# Designing a minibinder against the protease Prp

The target is Prp, a ribosomal-processing cysteine protease from Bacillota. Its binding site combines a helical surface, a strand and neighboring loops.

Target sequence: MITVTKTPGKLTVSGHAGYAERGKDIVCEAVTSQVQTLTASIGQLAHDKPVFSLSSGFYELSLEELGDKSLFLVSAFMVGMRLLQDGYPEHVKVI

Starting binder, 86 residues: SKRDELKKKVQARKEELVKNHPEKSDLGGFLLFVEGVIEEVDASDEDLEELVNALDKFAEANFNDDPEAEKKAAKEYQDAFMKVFN

Structure prediction before any mutation:
């Protein structure tokens, strides 16, 4: 299961979806690609400097230095995560 | 071309993931994203190469279950990512 947690200071995405075998886990791929897109968009569109860390099954973004445009992009990301939770409730959880 | 070399490197890791490491599907999302970056993002060949090489090391560390190498490669990826997108 992937868990998406948002607090005032950080966004955390952790775990593995476990949706499919053999590298066809479209839920894991969708989450990871959207996380990378969010991070790139904060730099490219909002012109903020994203402070983030990653490892296998883990991503964390600091929200403390982000402006309103970046926080709007985070909100758009959260919409995407809630849609994945609705479609795959046993694989994605937004807390 | 340099772009073609980088695409082949990413594709080779995608094939290895599917064949040998299907449980590490979060890496599929990184590989898919960077493949799109090589195709669509206007960055220097040098910056793209740094990003792809860091991703390659990150994938290898993951495939070998080497958390120390993974942490080092993740830092390199983060730094290269910032050069491409900031």
């Amino acid at each position: 299961m992937i868990t998406v947690t948002k607090t005032p200071g950080k966004l955390t995405v952790s775990g593995h979806a476990g949706y499919a075998e053999r590298g066809k886990d479209i839920v894991c791929e969708a989450v990871t690609s959207q996380v990378q897109t969010l991070t790139a968009s904060i730099g490219q569109l909002a012109h903020d400097k994203p402070v983030f860390s990653l490892s296998s099954g883990f991503y964390e973004l600091s929200l403390e230095e982000l402006g309103d445009k970046s926080l709007f992009l985070v909100s758009a990301f959260m919409v995407g995560m809630r849609l994945l939770q609705d479609g795959y409730p046993e694989h994605v959880k937004v807390i | 071309s340099k772009r073609d070399e980088l695409k082949k490197k990413v594709q080779a890791r995608k094939e290895e993931l599917v064949k040998n490491h299907p449980e590490k599907s979060d890496l599929g999302g990184f590989l898919l994203f960077v493949e799109g970056v090589i195709e669509e993002v206007d960055a220097s060949d040098e910056d793209l190469e740094e990003l792809v090489n860091a991703l390659d090391k990150f994938a290898e560390a993951n495939f070998n279950d080497d958390p120390e190498a993974e942490k080092k490669a993740a830092k390199e990826y983060q730094d290269a990512f910032m050069k491409v997108f900031n």

The binder's Phe30, Phe33, Tyr77, Phe81 and Phe85 form an aromatic face against the target's helical residues Thr32, Gln36, Thr39, Ala40 and Gln44 and its strand residues Phe52 and Leu54. All structures and binding changes here are computed predictions, not measurements.

## Serine 25 to glycine

The predicted effect of serine 25 to glycine on binding is favorable. Both residues, in binder helix 2, only graze the target's Asp25, Cys28 and Glu29. Removing the side chain may let the helix settle better: binder Tyr77 and Phe81 gain packing against target Gln36, although some contacts elsewhere are lost. Gly25 is kept.

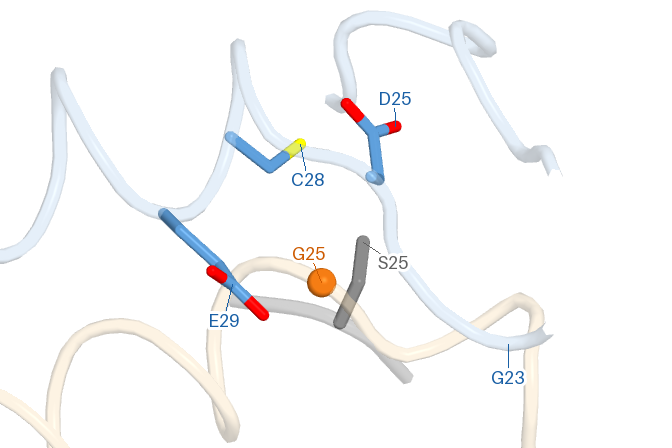
Serine 25 to glycine, with the old side chain in gray, the new residue in orange and target Gly23, Asp25, Cys28 and Glu29 in blue. The close-ups each come from a single predicted structure, whose polar contacts are dashed; the text goes by what most predictions agree on, which may be fewer bonds.

## Glycine 29 to isoleucine

With glycine 29 to isoleucine, the binder is predicted to bind far more weakly than the best design so far. Gly29, in helix 2, lightly touches target Glu29, Thr32, Ser33 and Gln36. The variant has no reliable placement, suggesting that a branched side chain cannot fit here.

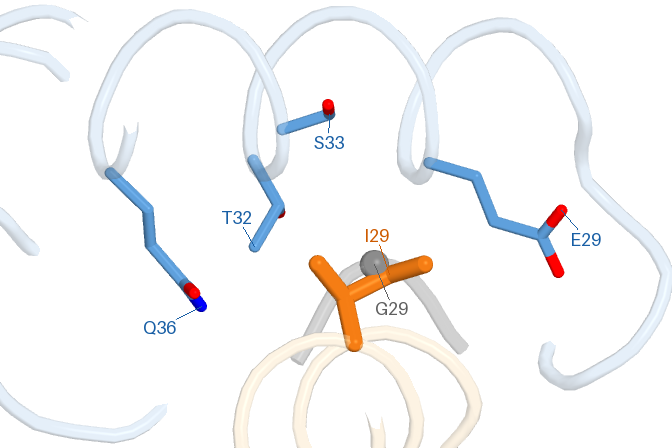
Glycine 29 to isoleucine, beside target Glu29, Thr32, Ser33 and Gln36.

## Leucine 32 to serine and methionine 82 to leucine

The variant with leucine 32 to serine and methionine 82 to leucine is expected to bind better. Binder position 32 shifts its faint contact from target Ser33 to Glu29. In helix 4, leucine lies against target Pro50 and Phe52, as methionine does. These contacts neither explain the gain nor single out one substitution. Both are carried forward.

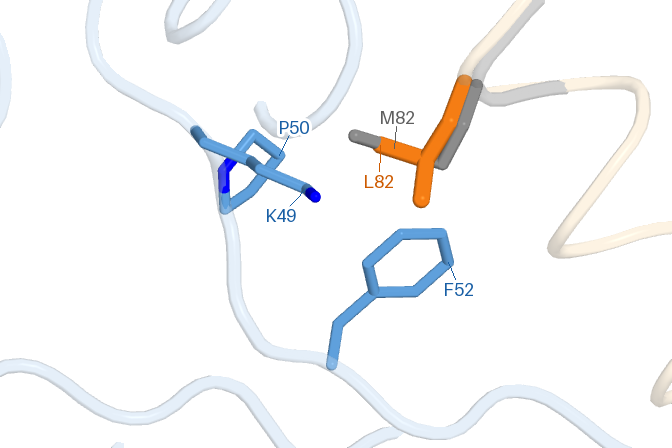
Methionine 82 to leucine, beside target Lys49, Pro50 and Phe52.

## Glycine 29 to proline and phenylalanine 81 to methionine

Against the best design so far, glycine 29 to proline with phenylalanine 81 to methionine sharply lowers predicted affinity. No dependable complex emerges. Proline may distort helix 2, while methionine replaces a ring nestled among target Gln36, Thr39, Ala40 and Phe52. Either could be responsible.

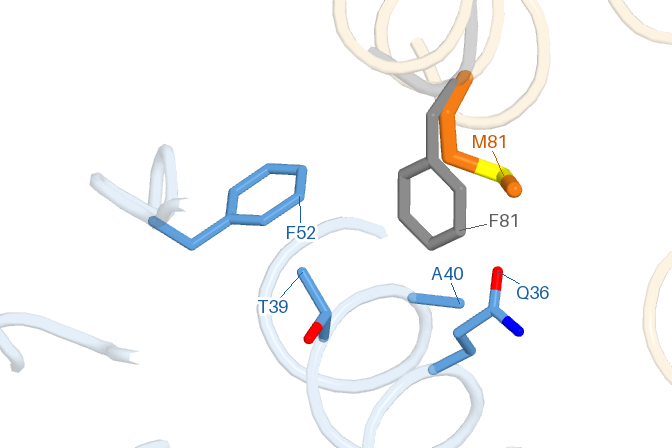
Phenylalanine 81 to methionine, overlaid on the earlier pose with target Gln36, Thr39, Ala40 and Phe52.

## Phenylalanine 30 to tyrosine and tyrosine 77 to asparagine

When phenylalanine 30 to tyrosine and tyrosine 77 to asparagine are modeled, the complex is greatly destabilized, and its geometry becomes uncertain. Binder Phe30 rests against target Thr32, Gln36 and Leu54, where an added hydroxyl may not fit. Binder Tyr77 hydrogen-bonds to Gln36 and covers Leu54, a reach asparagine probably lacks. The two effects cannot be separated.

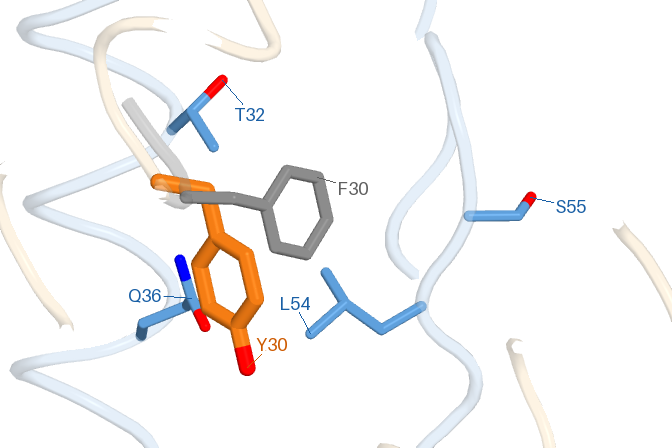
Phenylalanine 30 to tyrosine, overlaid on the earlier pose with target Thr32, Gln36, Leu54 and Ser55.

## Phenylalanine 58 to isoleucine

For phenylalanine 58 to isoleucine, the computed effect on binding is unfavorable. The ring extends from binder helix 3 to target Ser55 and Ser56. Isoleucine makes no lasting contact, so being hydrophobic is apparently not enough.

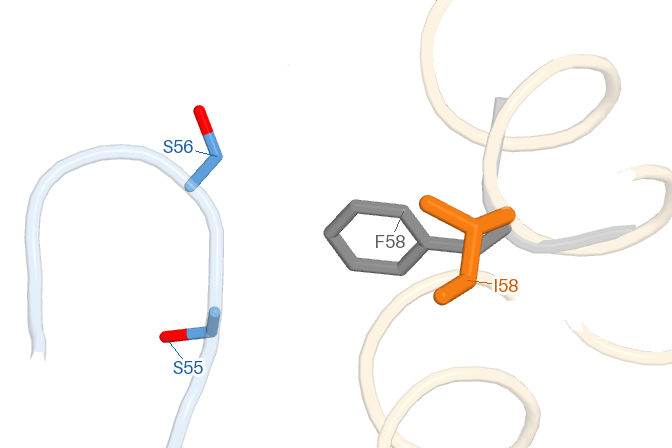
Phenylalanine 58 to isoleucine, near target Ser55 and Ser56.

## Phenylalanine 85 to asparagine

With phenylalanine 85 to asparagine, predicted binding is weaker than in the best design so far. At the end of helix 4, the ring leans on target Ala40 and Gln44. Asparagine still touches Ala40 and hydrogen-bonds to Gln44, but this seemingly cannot repay the lost nonpolar surface.

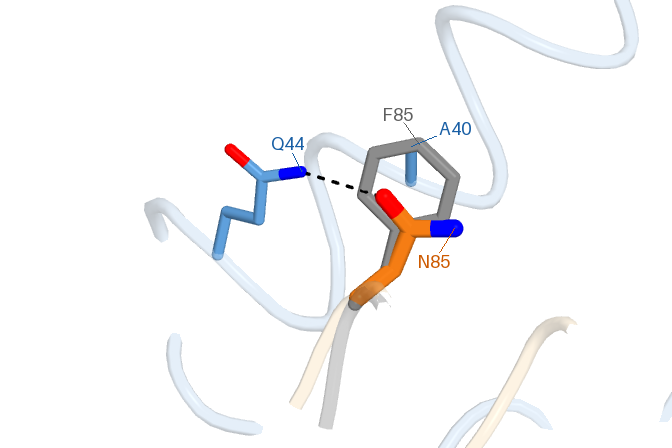
Phenylalanine 85 to asparagine, beside target Ala40 and Gln44.

## Phenylalanine 33 to arginine

The phenylalanine 33 to arginine variant is expected to bind much worse. Phe33, in binder helix 2, lies against target Gln36, whereas the variant finds no convincing fit. Losing the ring, burying a charge, or both could account for this.

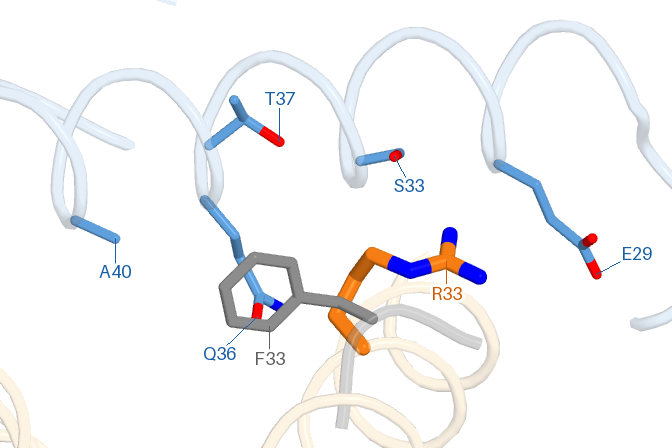
Phenylalanine 33 to arginine, with target Glu29, Ser33, Gln36, Thr37 and Ala40.

## Glycine 25 to alanine and glutamine 78 to phenylalanine

With the best design so far as the baseline, glycine 25 to alanine plus glutamine 78 to phenylalanine greatly lowers computed affinity. The binding mode is unresolved. Gln78, in helix 4, contacts target Phe52 and Ser53 and hydrogen-bonds to the backbone of Leu54. A phenyl ring cannot make that bond, but the added methyl at binder position 25 could also cause the loss.

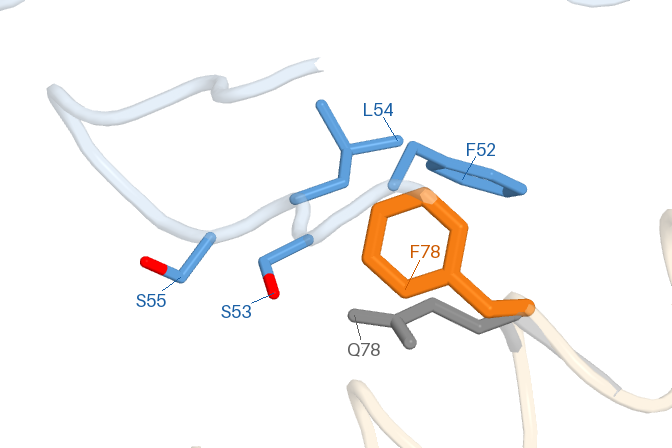
Glutamine 78 to phenylalanine, overlaid on the earlier pose with target Phe52, Ser53, Leu54 and Ser55.

## Phenylalanine 33 to valine and glutamate 70 to aspartate

Modeling phenylalanine 33 to valine with glutamate 70 to aspartate gives a much less stable complex, with no trustworthy arrangement. Both side chains shorten. Binder Phe33 presses on target Gln36 while binder Glu70 only brushes target Ser56, so the missing ring is the likelier cause, though it is not isolated.

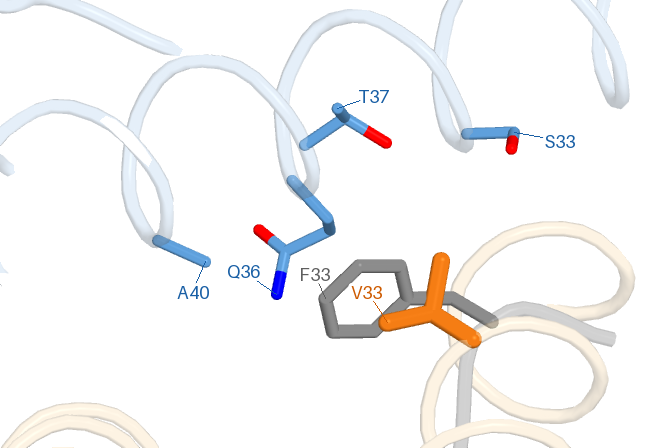
Phenylalanine 33 to valine, with target Ser33, Gln36, Thr37 and Ala40.

## Phenylalanine 58 to tyrosine

The binding prediction for phenylalanine 58 to tyrosine is unfavorable. Tyrosine trades packing against target Ser55 and Ser56 for a hydrogen bond to the Ser56 backbone. Meanwhile binder Asp26 loses its bond to Ser56, and binder Phe81 leaves target Gln36. Accommodating the hydroxyl may cost more than it returns.

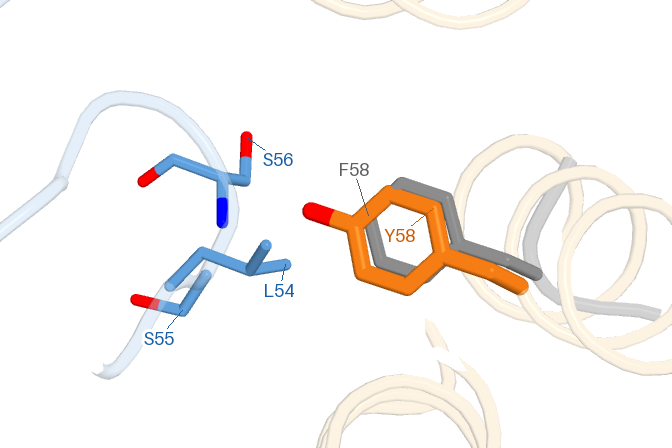
Phenylalanine 58 to tyrosine, beside target Leu54, Ser55 and Ser56.

## Phenylalanine 58 to alanine

With phenylalanine 58 to alanine, the binder is predicted to bind more weakly than the best design so far. Alanine loses touch with target Ser55 and Ser56. All three replacements give up this packing, which suggests that the plain ring's fit is what matters.

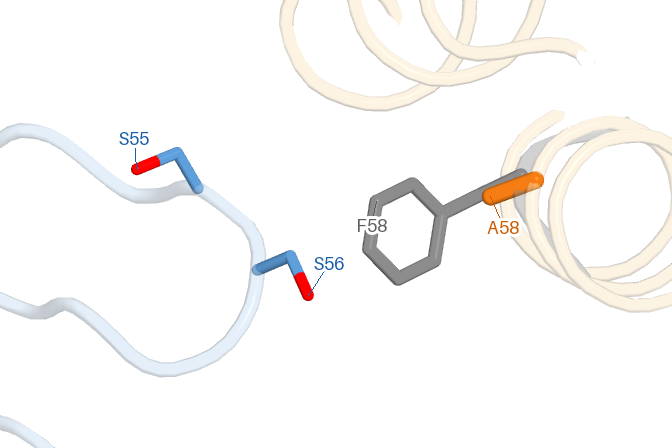
Phenylalanine 58 to alanine, near target Ser55 and Ser56.

## Glycine 25 to alanine

The glycine 25 to alanine variant is expected to bind far worse. Its methyl presses against target Asp25, which glycine only skims, and contacts rearrange elsewhere. Target Ser56 hydrogen-bonds to binder Asn62 and Glu70 instead of Asp26, and binder Phe81 loses target Gln36. Since serine also trails glycine, even a small side chain may shift the binder. This substitution alone could explain the earlier result with glutamine 78 to phenylalanine.

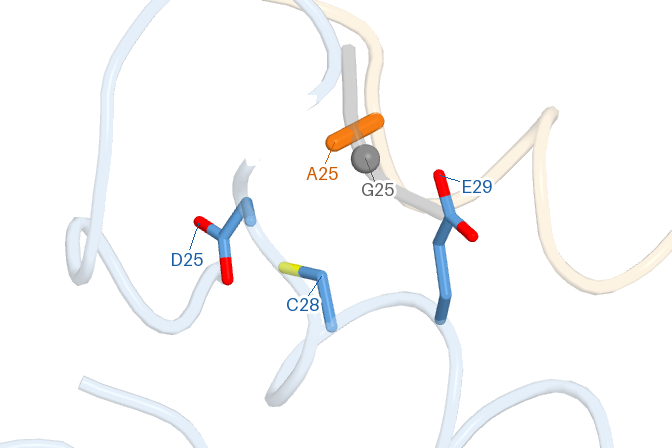
Glycine 25 to alanine, beside target Asp25, Cys28 and Glu29.

## Phenylalanine 85 to valine

Relative to the best design so far, phenylalanine 85 to valine steeply lowers predicted affinity. The ring that meets target Ala40 and Gln44 is gone, and the binder cannot be placed reliably. Polar asparagine costs less, so valine's short, branched shape may be the additional problem.

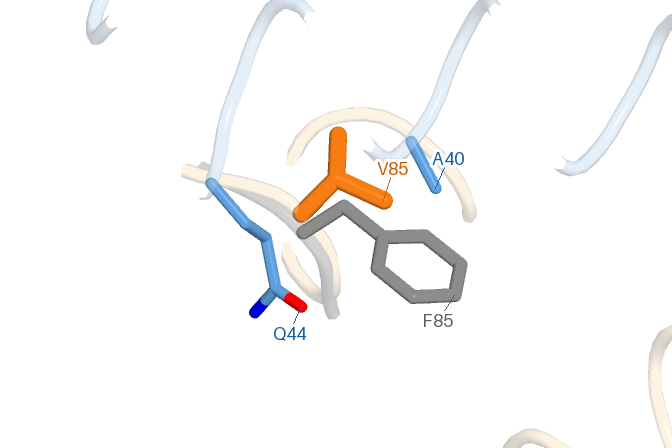
Phenylalanine 85 to valine, with target Ala40 and Gln44.

## Glycine 28 to methionine and valine 37 to alanine

When glycine 28 to methionine and valine 37 to alanine are modeled, the complex is stabilized. Both lie in helix 2. Methionine packs against target Glu29, which glycine hardly reaches, while binder position 37 has no persistent target contact either way. Binder Gln78 and Leu82 also gain contacts. Methionine's length is a plausible cause, but it is not tested alone. Both substitutions are kept.

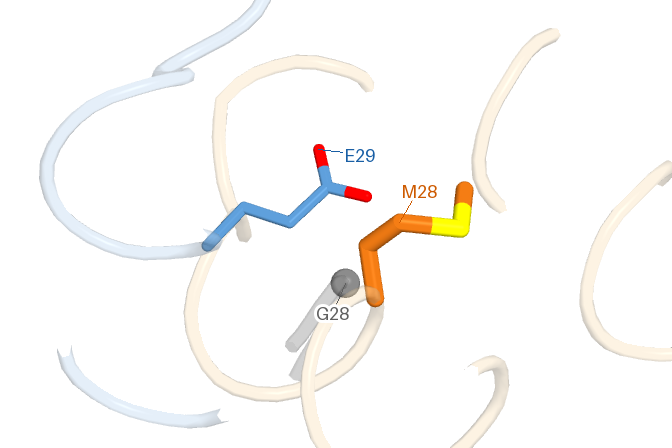
Glycine 28 to methionine, beside target Glu29.

## Glutamate 70 to leucine and phenylalanine 81 to asparagine

For glutamate 70 to leucine with phenylalanine 81 to asparagine, the computed effect on binding is strongly unfavorable. Leucine makes firmer contact with target Ser56, but asparagine retains only target Phe52, losing Thr39 and Ala40. Removing the ring that bridges the target's helix and strand may dominate, although leucine could contribute.

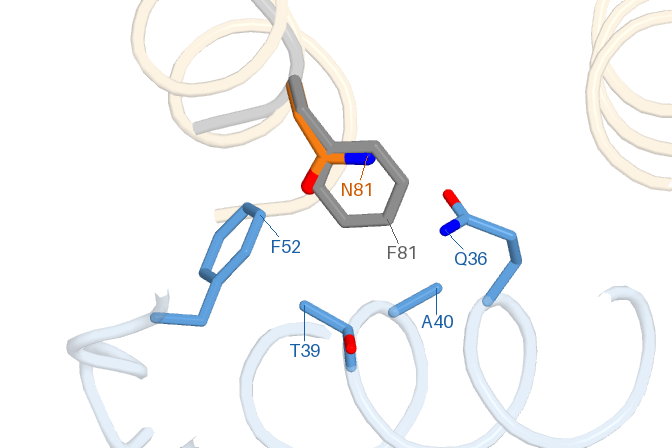
Phenylalanine 81 to asparagine, with target Gln36, Thr39, Ala40 and Phe52.

## Glutamate 23 to methionine and leucine 82 to tyrosine

With glutamate 23 to methionine and leucine 82 to tyrosine, predicted binding is weaker than in the best design so far. In a binder loop, methionine replaces glancing contacts with packing against target Gly18, Ala20 and Asp25. Tyrosine keeps leucine's contacts with target Lys49, Pro50 and Phe52 and hydrogen-bonds to the Pro50 backbone. Binder Asn86 loses its bond to target Asp48, but otherwise the contacts do not explain the decline.

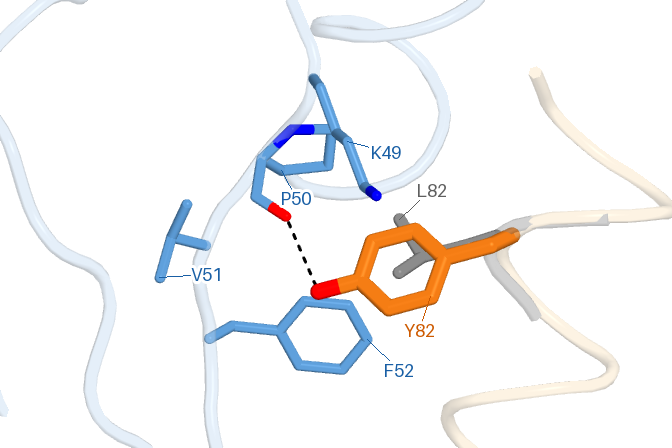
Leucine 82 to tyrosine, beside target Lys49, Pro50, Val51 and Phe52.

## Alanine 59 to valine

The alanine 59 to valine variant is expected to bind better. Neither residue consistently touches the target, so contacts offer no explanation. The larger side chain might steady helix 3 beside binder Phe58. Val59 is carried forward.

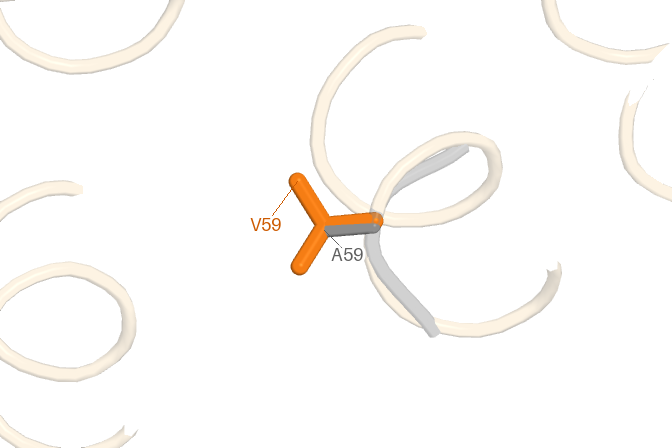
Alanine 59 to valine, with no target residue near enough to draw.

## Asparagine 86 to arginine

Asparagine 86 to arginine keeps predicted affinity about level with the best design so far. The binder's terminal residue exchanges a hydrogen bond to the backbone of target Asp48 for light contact with Gly43 and Gln44. That bond may be dispensable, or offset by a new one from binder Asp26 to the backbone of target Gly57. Asn86 stays.

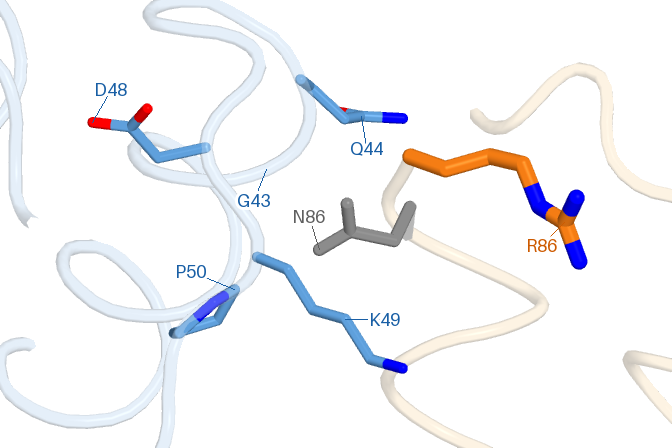
Asparagine 86 to arginine, with target Gly43, Gln44, Asp48, Lys49 and Pro50.

## The best design

The best design overall carries Gly25, Met28, Ser32, Ala37, Val59 and Leu82. It is predicted to bind far better than the starting binder, with a confidently modeled interface.

Final sequence: SKRDELKKKVQARKEELVKNHPEKGDLMGFLSFVEGAIEEVDASDEDLEELVNALDKFVEANFNDDPEAEKKAAKEYQDAFLKVFN

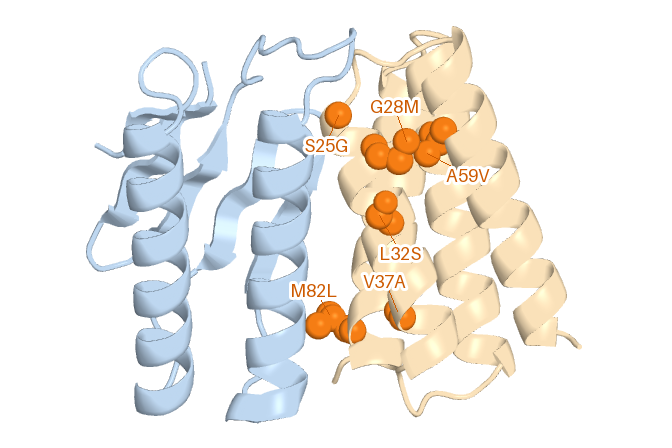
The final complex, with the target pale blue, the binder pale orange and side chains that differ from the start as orange spheres.

## What Prp wants from a binder

The predictions favor an aromatic binder face. Single substitutions support phenylalanine at position 33 against target Gln36, at 58 against target Ser55 and Ser56, and at 85 against target Ala40 and Gln44. Binder Phe30, Tyr77 and Phe81 span the target's helix and strand, while the amide of Gln78 hydrogen-bonds to the strand's backbone. These four look worth keeping, though they are changed only in paired substitutions.

Where helix 2 approaches the target, the predictions favor glycine at binder positions 25 and 29. They also favor Met28 together with Ala37, Ser32 together with Leu82, and Val59 away from the interface.

They argue against adding bulk at those two glycines, shrinking the contacting rings, or trading ring packing for a hydrogen bond or a charge. Extra contacts alone do not ensure better predicted binding.